Target, a DUF1636 domain-containing protein from Rhodobacterales: MSPAVVLHLCSTCDPSGFSGARDGLQAALSSAGIDAAVVAQPCMNACAAPVSLALQGAGRATYFFGGIDPEADLADIVATVKCYLASPEGWIEDATACGRLRHCLKGRIPALPRG

Starting design, a 94-residue minibinder: DKLKRLYYELDQAFMAFMASFFNPSYFELAKKQLIKVLNKLLKEISDDEELRNAVQKFIDLLNDFKYSDDSDDRWDFQDQLFKIYKKIEEIMER

The two are predicted to dock like this:
Amino acid sequence: MSPAVVLHLCSTCDPSGFSGARDGLQAALSSAGIDAAVVAQPCMNACAAPVSLALQGAGRATYFFGGIDPEADLADIVATVKCYLASPEGWIEDATACGRLRHCLKGRIPALPRG
Amino acid sequence: DKLKRLYYELDQAFMAFMASFFNPSYFELAKKQLIKVLNKLLKEISDDEELRNAVQKFIDLLNDFKYSDDSDDRWDFQDQLFKIYKKIEEIMER
């Protein structure tokens, strides 16, 4: 079934560290009671600074971050996901609570048009 | 109606421009296309001063923006654009 948010973690930026990072992030999100799935995403940008992270959710905006350290930034990623889920259509207006991810935004795309 | 078609064009150009932050080589082209659509829309709005002002503000925001490597600038700029886009959507739905 569809989680409230999907975190696309780059699986090719640091292949040897990927499984540990994914599992740690998933555990942290689950412990916070967040309905989230962390999934492998190969090569989101062949030239990107490692590690890339994207947030996606139905009816919500899509965010792309670069330069993420999944272990060191663990708490800030969880805080960002909380802000994302609490924000109408996933649009975070105040990035202060996002911590270091405030400095990592590559860009964001608004939720799909209403029609 | 002509306004409805232009609003559809605006939605497409806006989403393409917001996505161009992921691929900076397309940023200026996508911005130029968005401004082009906004100017077409401005020409078709003659009697709605509130809508004209919102469209003009959108154009002004785009023309004033200089590309920045600063993430905070991207948070702020995309938020400003989103808000003016939503205001135009609200006016058009009245």
């Amino acid at each position: 079934m569809s989680p409230a948010v999907v975190l696309h973690l780059c699986s090719t930026c640091d292949p040897s560290g990927f499984s540990g990072a994914r599992d740690g992030l998933q555990a942290a999100l689950s412990s916070a009671g967040i309905d989230a799935a962390v999934v492998a995403q190969p090569c989101m940008n062949a030239c990107a600074a490692p590690v890339s992270l994207a947030l996606q959710g139905a009816g919500r905006a899509t965010y792309f971050f670069g330069g993420i350290d999944p272990e060191a930034d663990l708490a800030d990623i969880v805080a960002t996901v909380k802000c994302y889920l609490a924000s109408p259509e996933g649009w975070i207006e105040d990035a202060t609570a996002c911590g270091r991810l405030r400095h990592c935004l590559k860009g964001r795309i608004p939720a799909l048009p209403r029609g | 109606d002509k306004l409805k078609r232009l609003y559809y064009e605006l939605d497409q150009a806006f989403m393409a421009f917001m996505a161009s932050f992921f691929n900076p080589s397309y940023f200026e082209l996508a911005k130029k296309q968005l401004i082009k659509v906004l100017n077409k829309l401005l020409k078709e709005i003659s009697d709605d001063e509130e809508l004209r002002n919102a469209v003009q503000k959108f154009i002004d925001l785009l023309n004033d923006f200089k590309y920045s490597d600063d993430s905070d600038d991207r948070w702020d700029f995309q938020d400003q654009l989103f808000k003016i886009y939503k205001k135009i959507e609200e006016i058009m739905e009245r």

The site centres on the target's K106–I109 strand, with the short L101–C104 helix on one side and the P110–P113 loop on the other. Target Y63–F65 and the loop around W91 complete it. The binder meets this surface with helices 1 and 4. All structures and binding effects here are computed, and none has been measured.

## Mutant 1

R74→F + Q78→N + D79→N + F82→T alters helix 4. Binder R74 and Q78 hydrogen-bond to the target backbone at L105, K106 and R108, D79 bonds to target W91, and F82 rests on W91 and P110. The modelled interface deteriorates sharply, leaving no reliable pose. Disturbing so much of one helix face probably removes too much support.

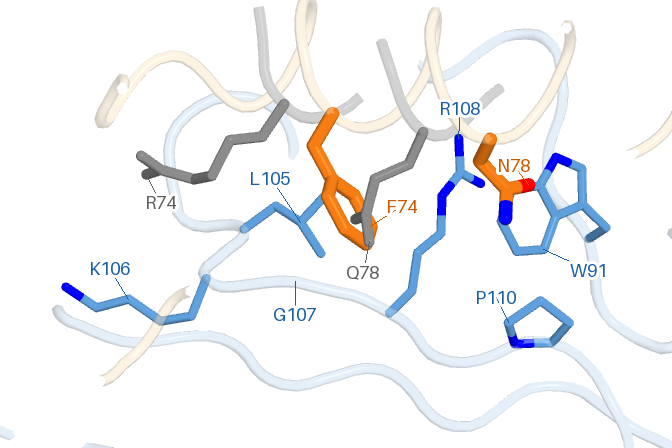
Q78→N and R74→F laid onto the earlier pose near target W91 and L105–R108, with old side chains gray, new ones orange and target residues blue. Dashes in these pictures mark polar contacts in a single prediction; only those that persist from model to model count as bonds in the text.

## Mutant 2

F22→L replaces a ring lying against target F64, K106 and I109. Predicted affinity rises, and this becomes the running best. Leucine keeps F64 and K106 and trades I109 for G107. A compact hydrophobe may sit more comfortably against the strand, where glycine permits a close approach.

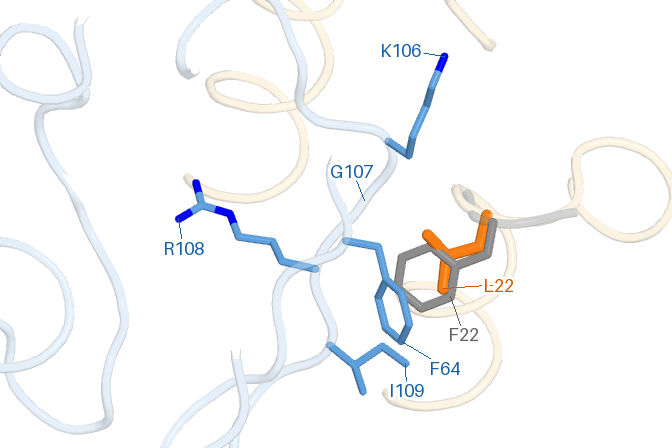
F22→L beside target F64 and K106–I109.

## Mutant 3

In D11→N + M18→Q + L22→M, the old residues touch target P113, P110 and the F64 patch, respectively. Computed binding goes down steeply. N11 only grazes P113, Q18 still meets P110, and M22 adds I109. Contacts change little, though a polar amide may be a poor partner for the nonpolar ring of P110.

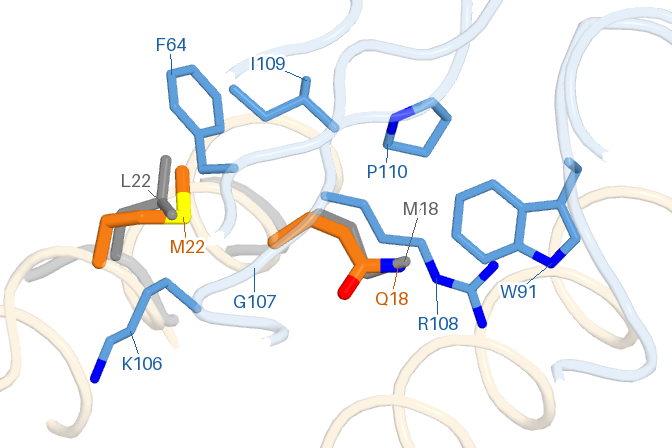
L22→M and M18→Q near target F64, W91 and K106–P110.

## Mutant 4

W75→Y + K83→I + E89→R changes two peripheral binder residues and a tryptophan nestled among target Y63, F65, I92, A95, R102, L105 and R108. Predicted affinity falls a long way. Y75 bonds to the target's I92 backbone but loses Y63, F65 and R102, and binder S71 loses its backbone bonds. New contacts, including binder R89 on target P113, do not compensate. Tyrosine probably underfills the pocket.

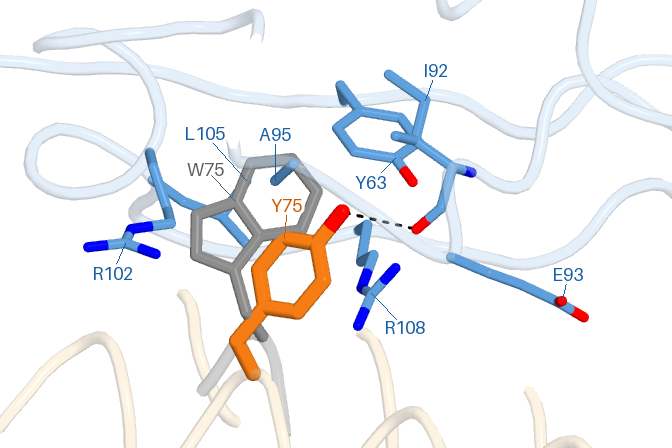
W75→Y among target Y63, I92, A95, R102, L105 and R108.

## Mutant 5

Next is S71→E + Q78→N + E93→L. Binder S71 bonds to the target backbone at R102, C104 and L105, Q78 bonds to it at R108, and binder E93 makes no lasting contact. The mutant is predicted to diminish binding greatly. E71 disengages, N78 keeps its packing without the bond, and binder D72 loses its salt bridge to target R102. Glutamate may be too large for this turn, and asparagine too short to reach the strand.

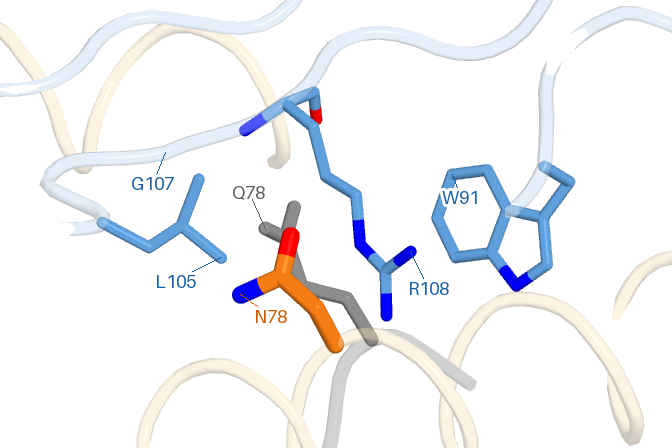
Q78→N beside target W91, L105, G107 and R108.

## Mutant 6

F14→H + S71→E + Q78→I + E93→D changes the same three positions and a ring touching target P110. Computed binding drops heavily, and no dependable pose emerges. Neither glutamate nor isoleucine can donate the side-chain hydrogen bonds that backbone carbonyls accept, which may contribute.

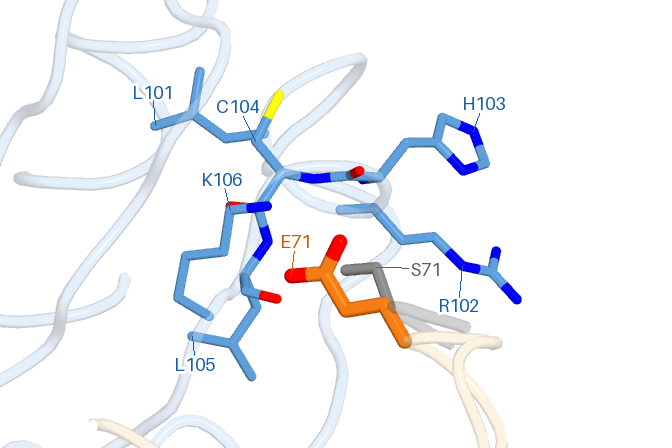
S71→E laid onto the earlier pose beside target L101–K106.

## Mutant 7

F21→L + F82→Y + E89→M involves a binder residue skimming target K106 and G107, the ring on target W91 and P110, and a glutamate with no stable partner. The modelled interface deteriorates. Y82 keeps its packing and gains a hydrogen bond to target E89, while L21 still skims K106. These contacts do not explain the decline.

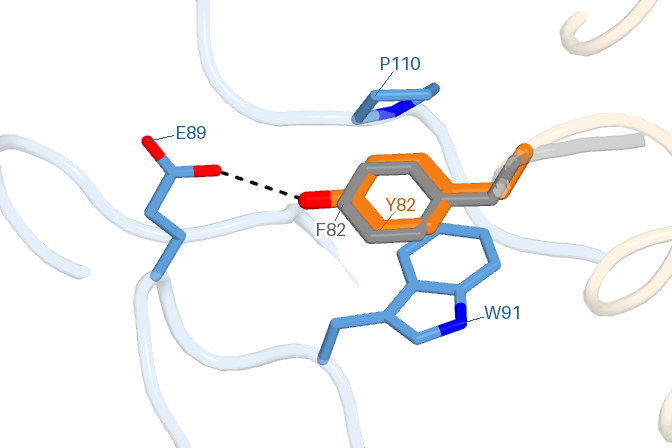
F82→Y with target E89, W91 and P110.

## Mutant 8

S71→A removes the hydroxyl that bonds to the target backbone at R102, C104 and L105. Predicted affinity is essentially unchanged, so the running best stays. Alanine still touches target H103, although binder R74 loses its packing on L105 and K106. Small size seems to matter more here than the hydrogen bonds.

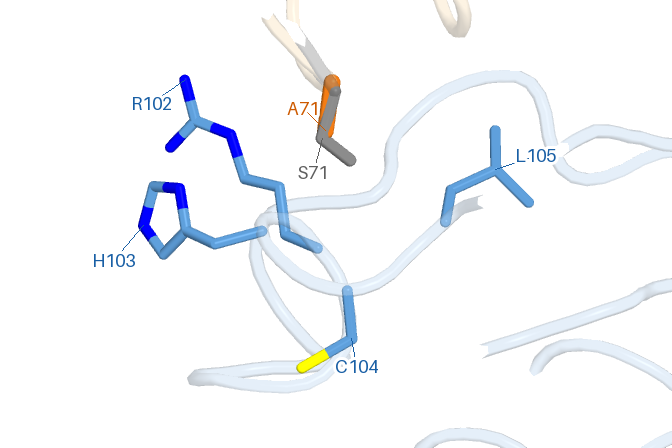
S71→A beside target R102–L105.

## Mutant 9

In D72→W + R74→A + K83→E, binder D72 pairs with target R102, R74 lies along target L105 and K106, and K83 brushes target E93. Computed binding plunges, with no trustworthy pose. Added bulk at 72, lost packing at 74 and repulsion from target E93 are all possible causes.

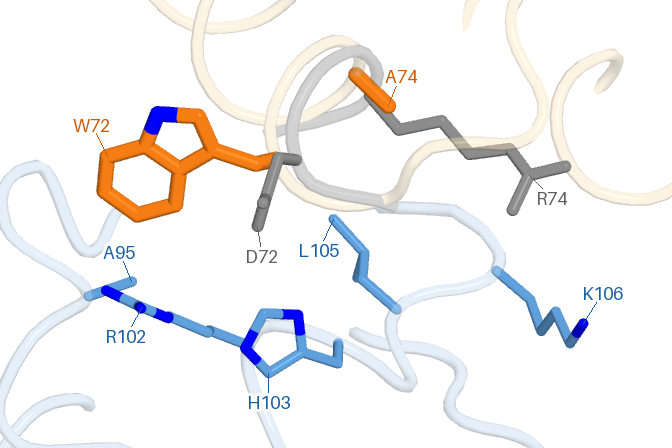
R74→A and D72→W near target A95, R102, H103, L105 and K106.

## Mutant 10

D11→N + F82→Y + K83→R + E93→N changes binder residues touching target P113, W91 and P110, plus two at the margin. Predicted affinity falls. Y82 again bonds to target E89 and N11 keeps P113, but binder S71 loses its bond to C104 and binder R74 leaves L105. Loosening at that end may outweigh the new bond.

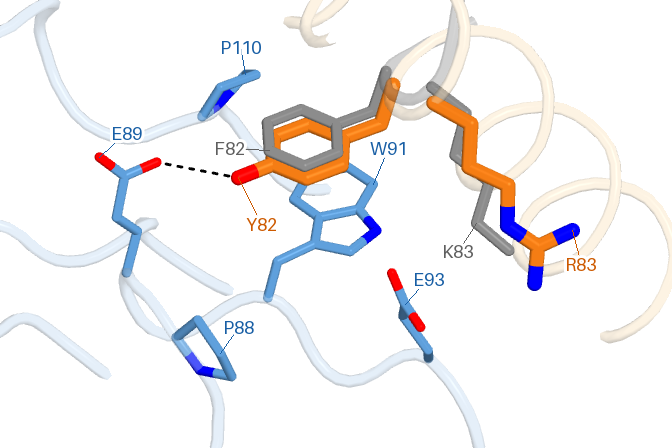
F82→Y and K83→R near target E89, W91, E93 and P110.

## Mutant 11

L22→R + D72→F + F82→Y + K86→M changes the contacts with target F64 and W91, and both residues that form salt bridges, to target R102 and E89. The modelled interface deteriorates severely and has no convincing pose. Besides the missing charge pairs, arginine at 22 plausibly suits neither the greasy F64 nor the positive K106.

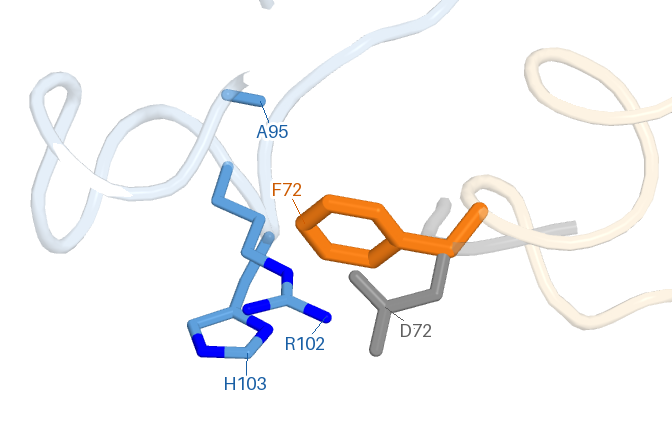
D72→F laid onto the earlier pose near target A95, R102 and H103.

## Mutant 12

F14→I + M15→A + F82→L + E89→D shrinks three binder side chains around target P110 and one with no steady partner. This is predicted to diminish binding drastically, and the pose becomes uncertain. The proline probably needs more nonpolar cover than the smaller residues supply.

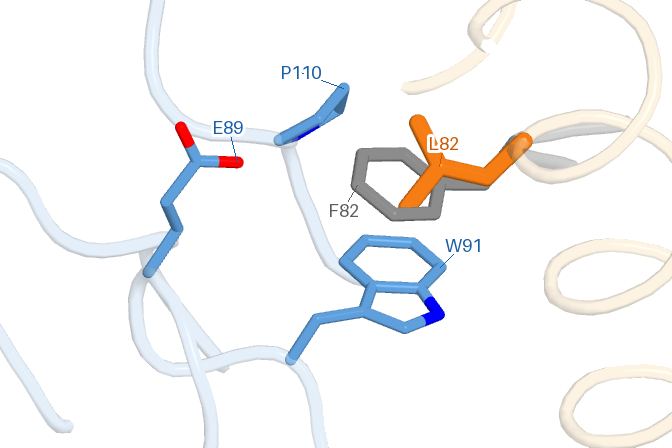
F82→L near target E89, W91 and P110.

## Mutant 13

With R74→I + F82→Y + Y85→W, the outgoing arginine bonds to target L105 and sits near the like-charged K106, F82 covers target W91 and P110, and Y85 has no consistent contact. Computed binding goes up, and all three swaps enter the running best. I74 packs against L105 and K106 without repulsion, Y82 bonds to target E89, and W85 reaches P113. Y82 also appears in mutants that lose ground, so the other two are likelier contributors, though none is isolated.

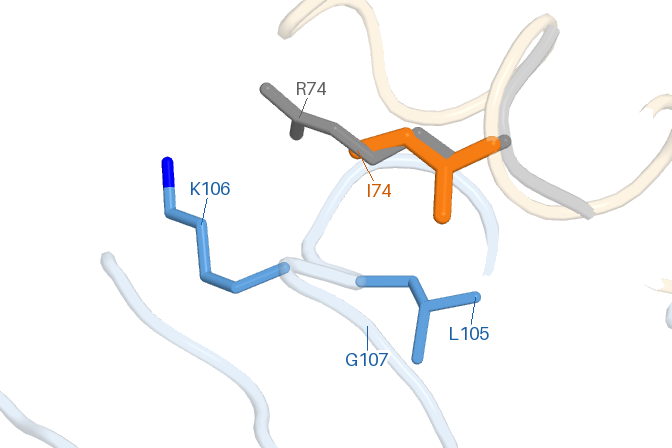
R74→I against target L105, K106 and G107.

## Mutant 14

D11→N + M18→F + S71→A + I74→L alters residues touching, in order, target P113, W91 and P110, the R102–L105 turn, and L105 and K106. The modelled interface deteriorates. N11 and F18 keep their partners, but L74 loses contact and binder Q78 shifts from the backbone of R108 to its side chain. Since A71 alone was neutral earlier, leucine's different branching is one suspect.

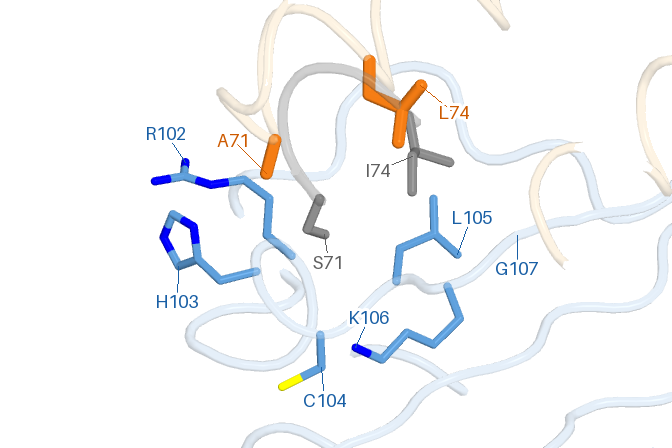
S71→A and I74→L along target R102–G107.

## Mutant 15

F21→L + L22→F + S71→N + W75→F changes two residues by target K106 and G107, the serine at the turn and the pocket tryptophan. Predicted affinity falls steeply. F75 lies along target L105–G107 instead of reaching Y63, F65 and I92. F22 misses target F64, N71 bonds only to L105, and binder I74 loses its packing. As with tyrosine, a smaller ring at 75 seems unable to anchor the helix.

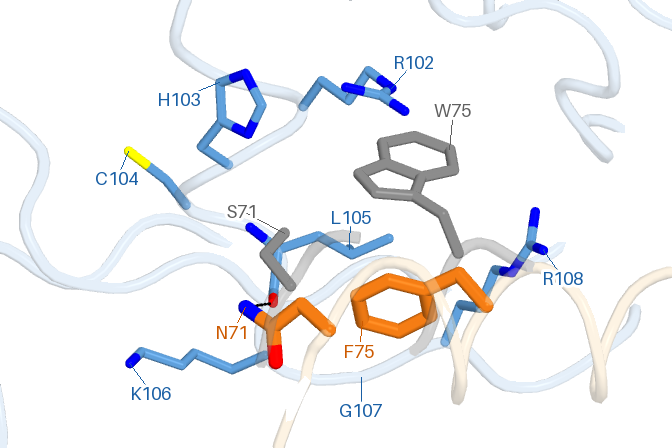
W75→F and S71→N along target R102–R108.

## Mutant 16

D72→L replaces the salt-bridge partner of target R102. Computed binding goes down. Leucine finds no steady contact, binder D73 takes over the bridge, and binder S71 loses its hold on target R102, H103 and C104. In this setting the aspartate apparently helps position the start of helix 4.

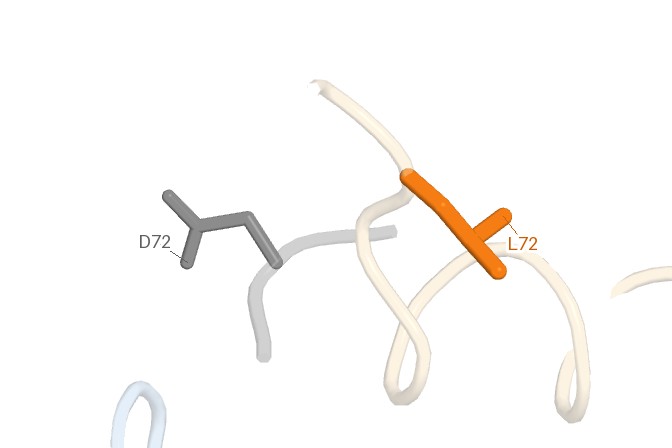
D72→L with the old binder laid onto the new pose, and no target residue close enough to draw.

## Mutant 17

M15→W enlarges a residue lying on target P110 and P113. The swap is predicted to diminish binding. Tryptophan moves to target I109 and L112, and binder W85 loses P113. The rigid ring probably fits between the prolines less well than flexible methionine.

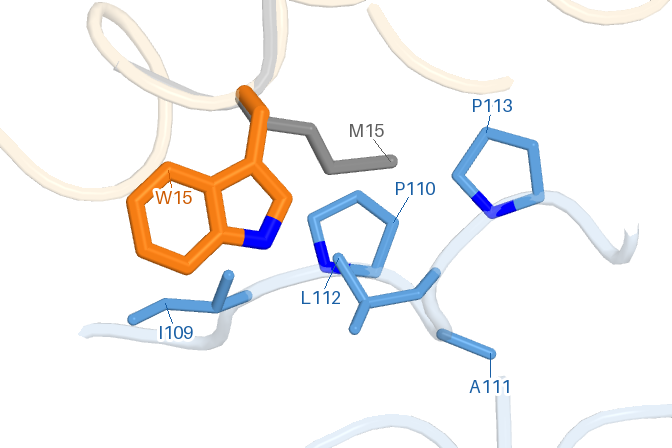
M15→W beside target I109–P113.

## Mutant 18

S71→A + D72→L + K83→R + E89→Q replaces the serine bonded to the target turn, the aspartate paired with target R102, and two marginal binder residues. The modelled interface improves, making this the running best. A71 packs against target H103 and L105, and L72 now meets R102 and H103. Binder R83 and Q89 only brush the target, while M15 gains L112 and W85 gains P110. Alone, A71 was neutral and L72 unfavourable, so they may work together as a nonpolar patch, although the other swaps could contribute.

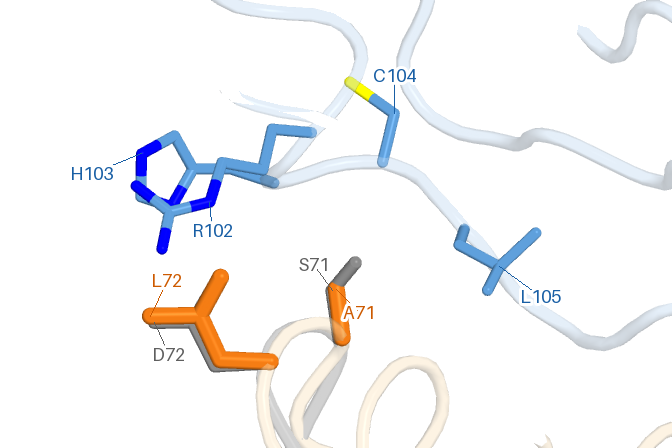
S71→A and D72→L against target R102–L105.

## What the target wants

The best design overall is mutant 18, which also carries the swaps of mutants 2 and 13. Its interface is modelled with confidence, and its predicted binding far exceeds that of the start.

Final design: DKLKRLYYELDQAFMAFMASFLNPSYFELAKKQLIKVLNKLLKEISDDEELRNAVQKFIDLLNDFKYSDDALDIWDFQDQLYRIWKKIQEIMER

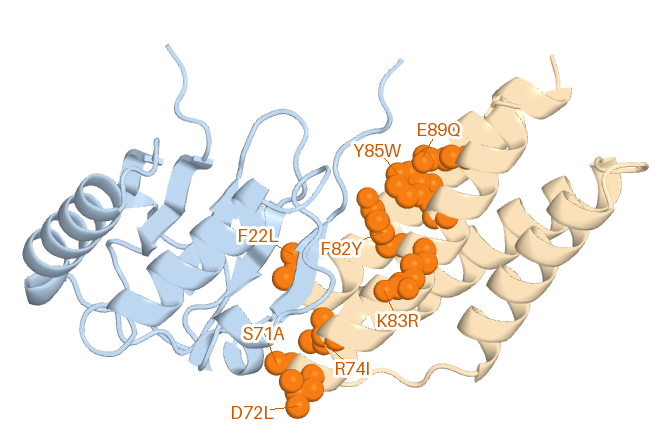
The final complex, with the target pale blue, the binder pale orange and side chains that differ from the start as orange spheres.

The predictions favor a largely nonpolar face built around binder W75, which fills the pocket by target Y63, I92 and L105. Binder Q78 bonds to the target strand, D79 to target W91, and K86 pairs with target E89. These polar residues are worth keeping, though none was changed alone.

Around that core, the models favor leucine at 22, isoleucine at 74, and methionines at 15 and 18 with aromatics at 82 and 85 to cover target W91 and the prolines. Position 71 suits a small residue. Position 72 suits aspartate beside serine, or leucine in the final combination with alanine.

Avoid tryptophan at 15 and an unaccompanied leucine at 72. Evidence from combined swaps also argues against smaller rings at 75, larger residues at 71, aromatics at 72, a shorter or nonpolar residue at 78, and thinning the cover on target P110.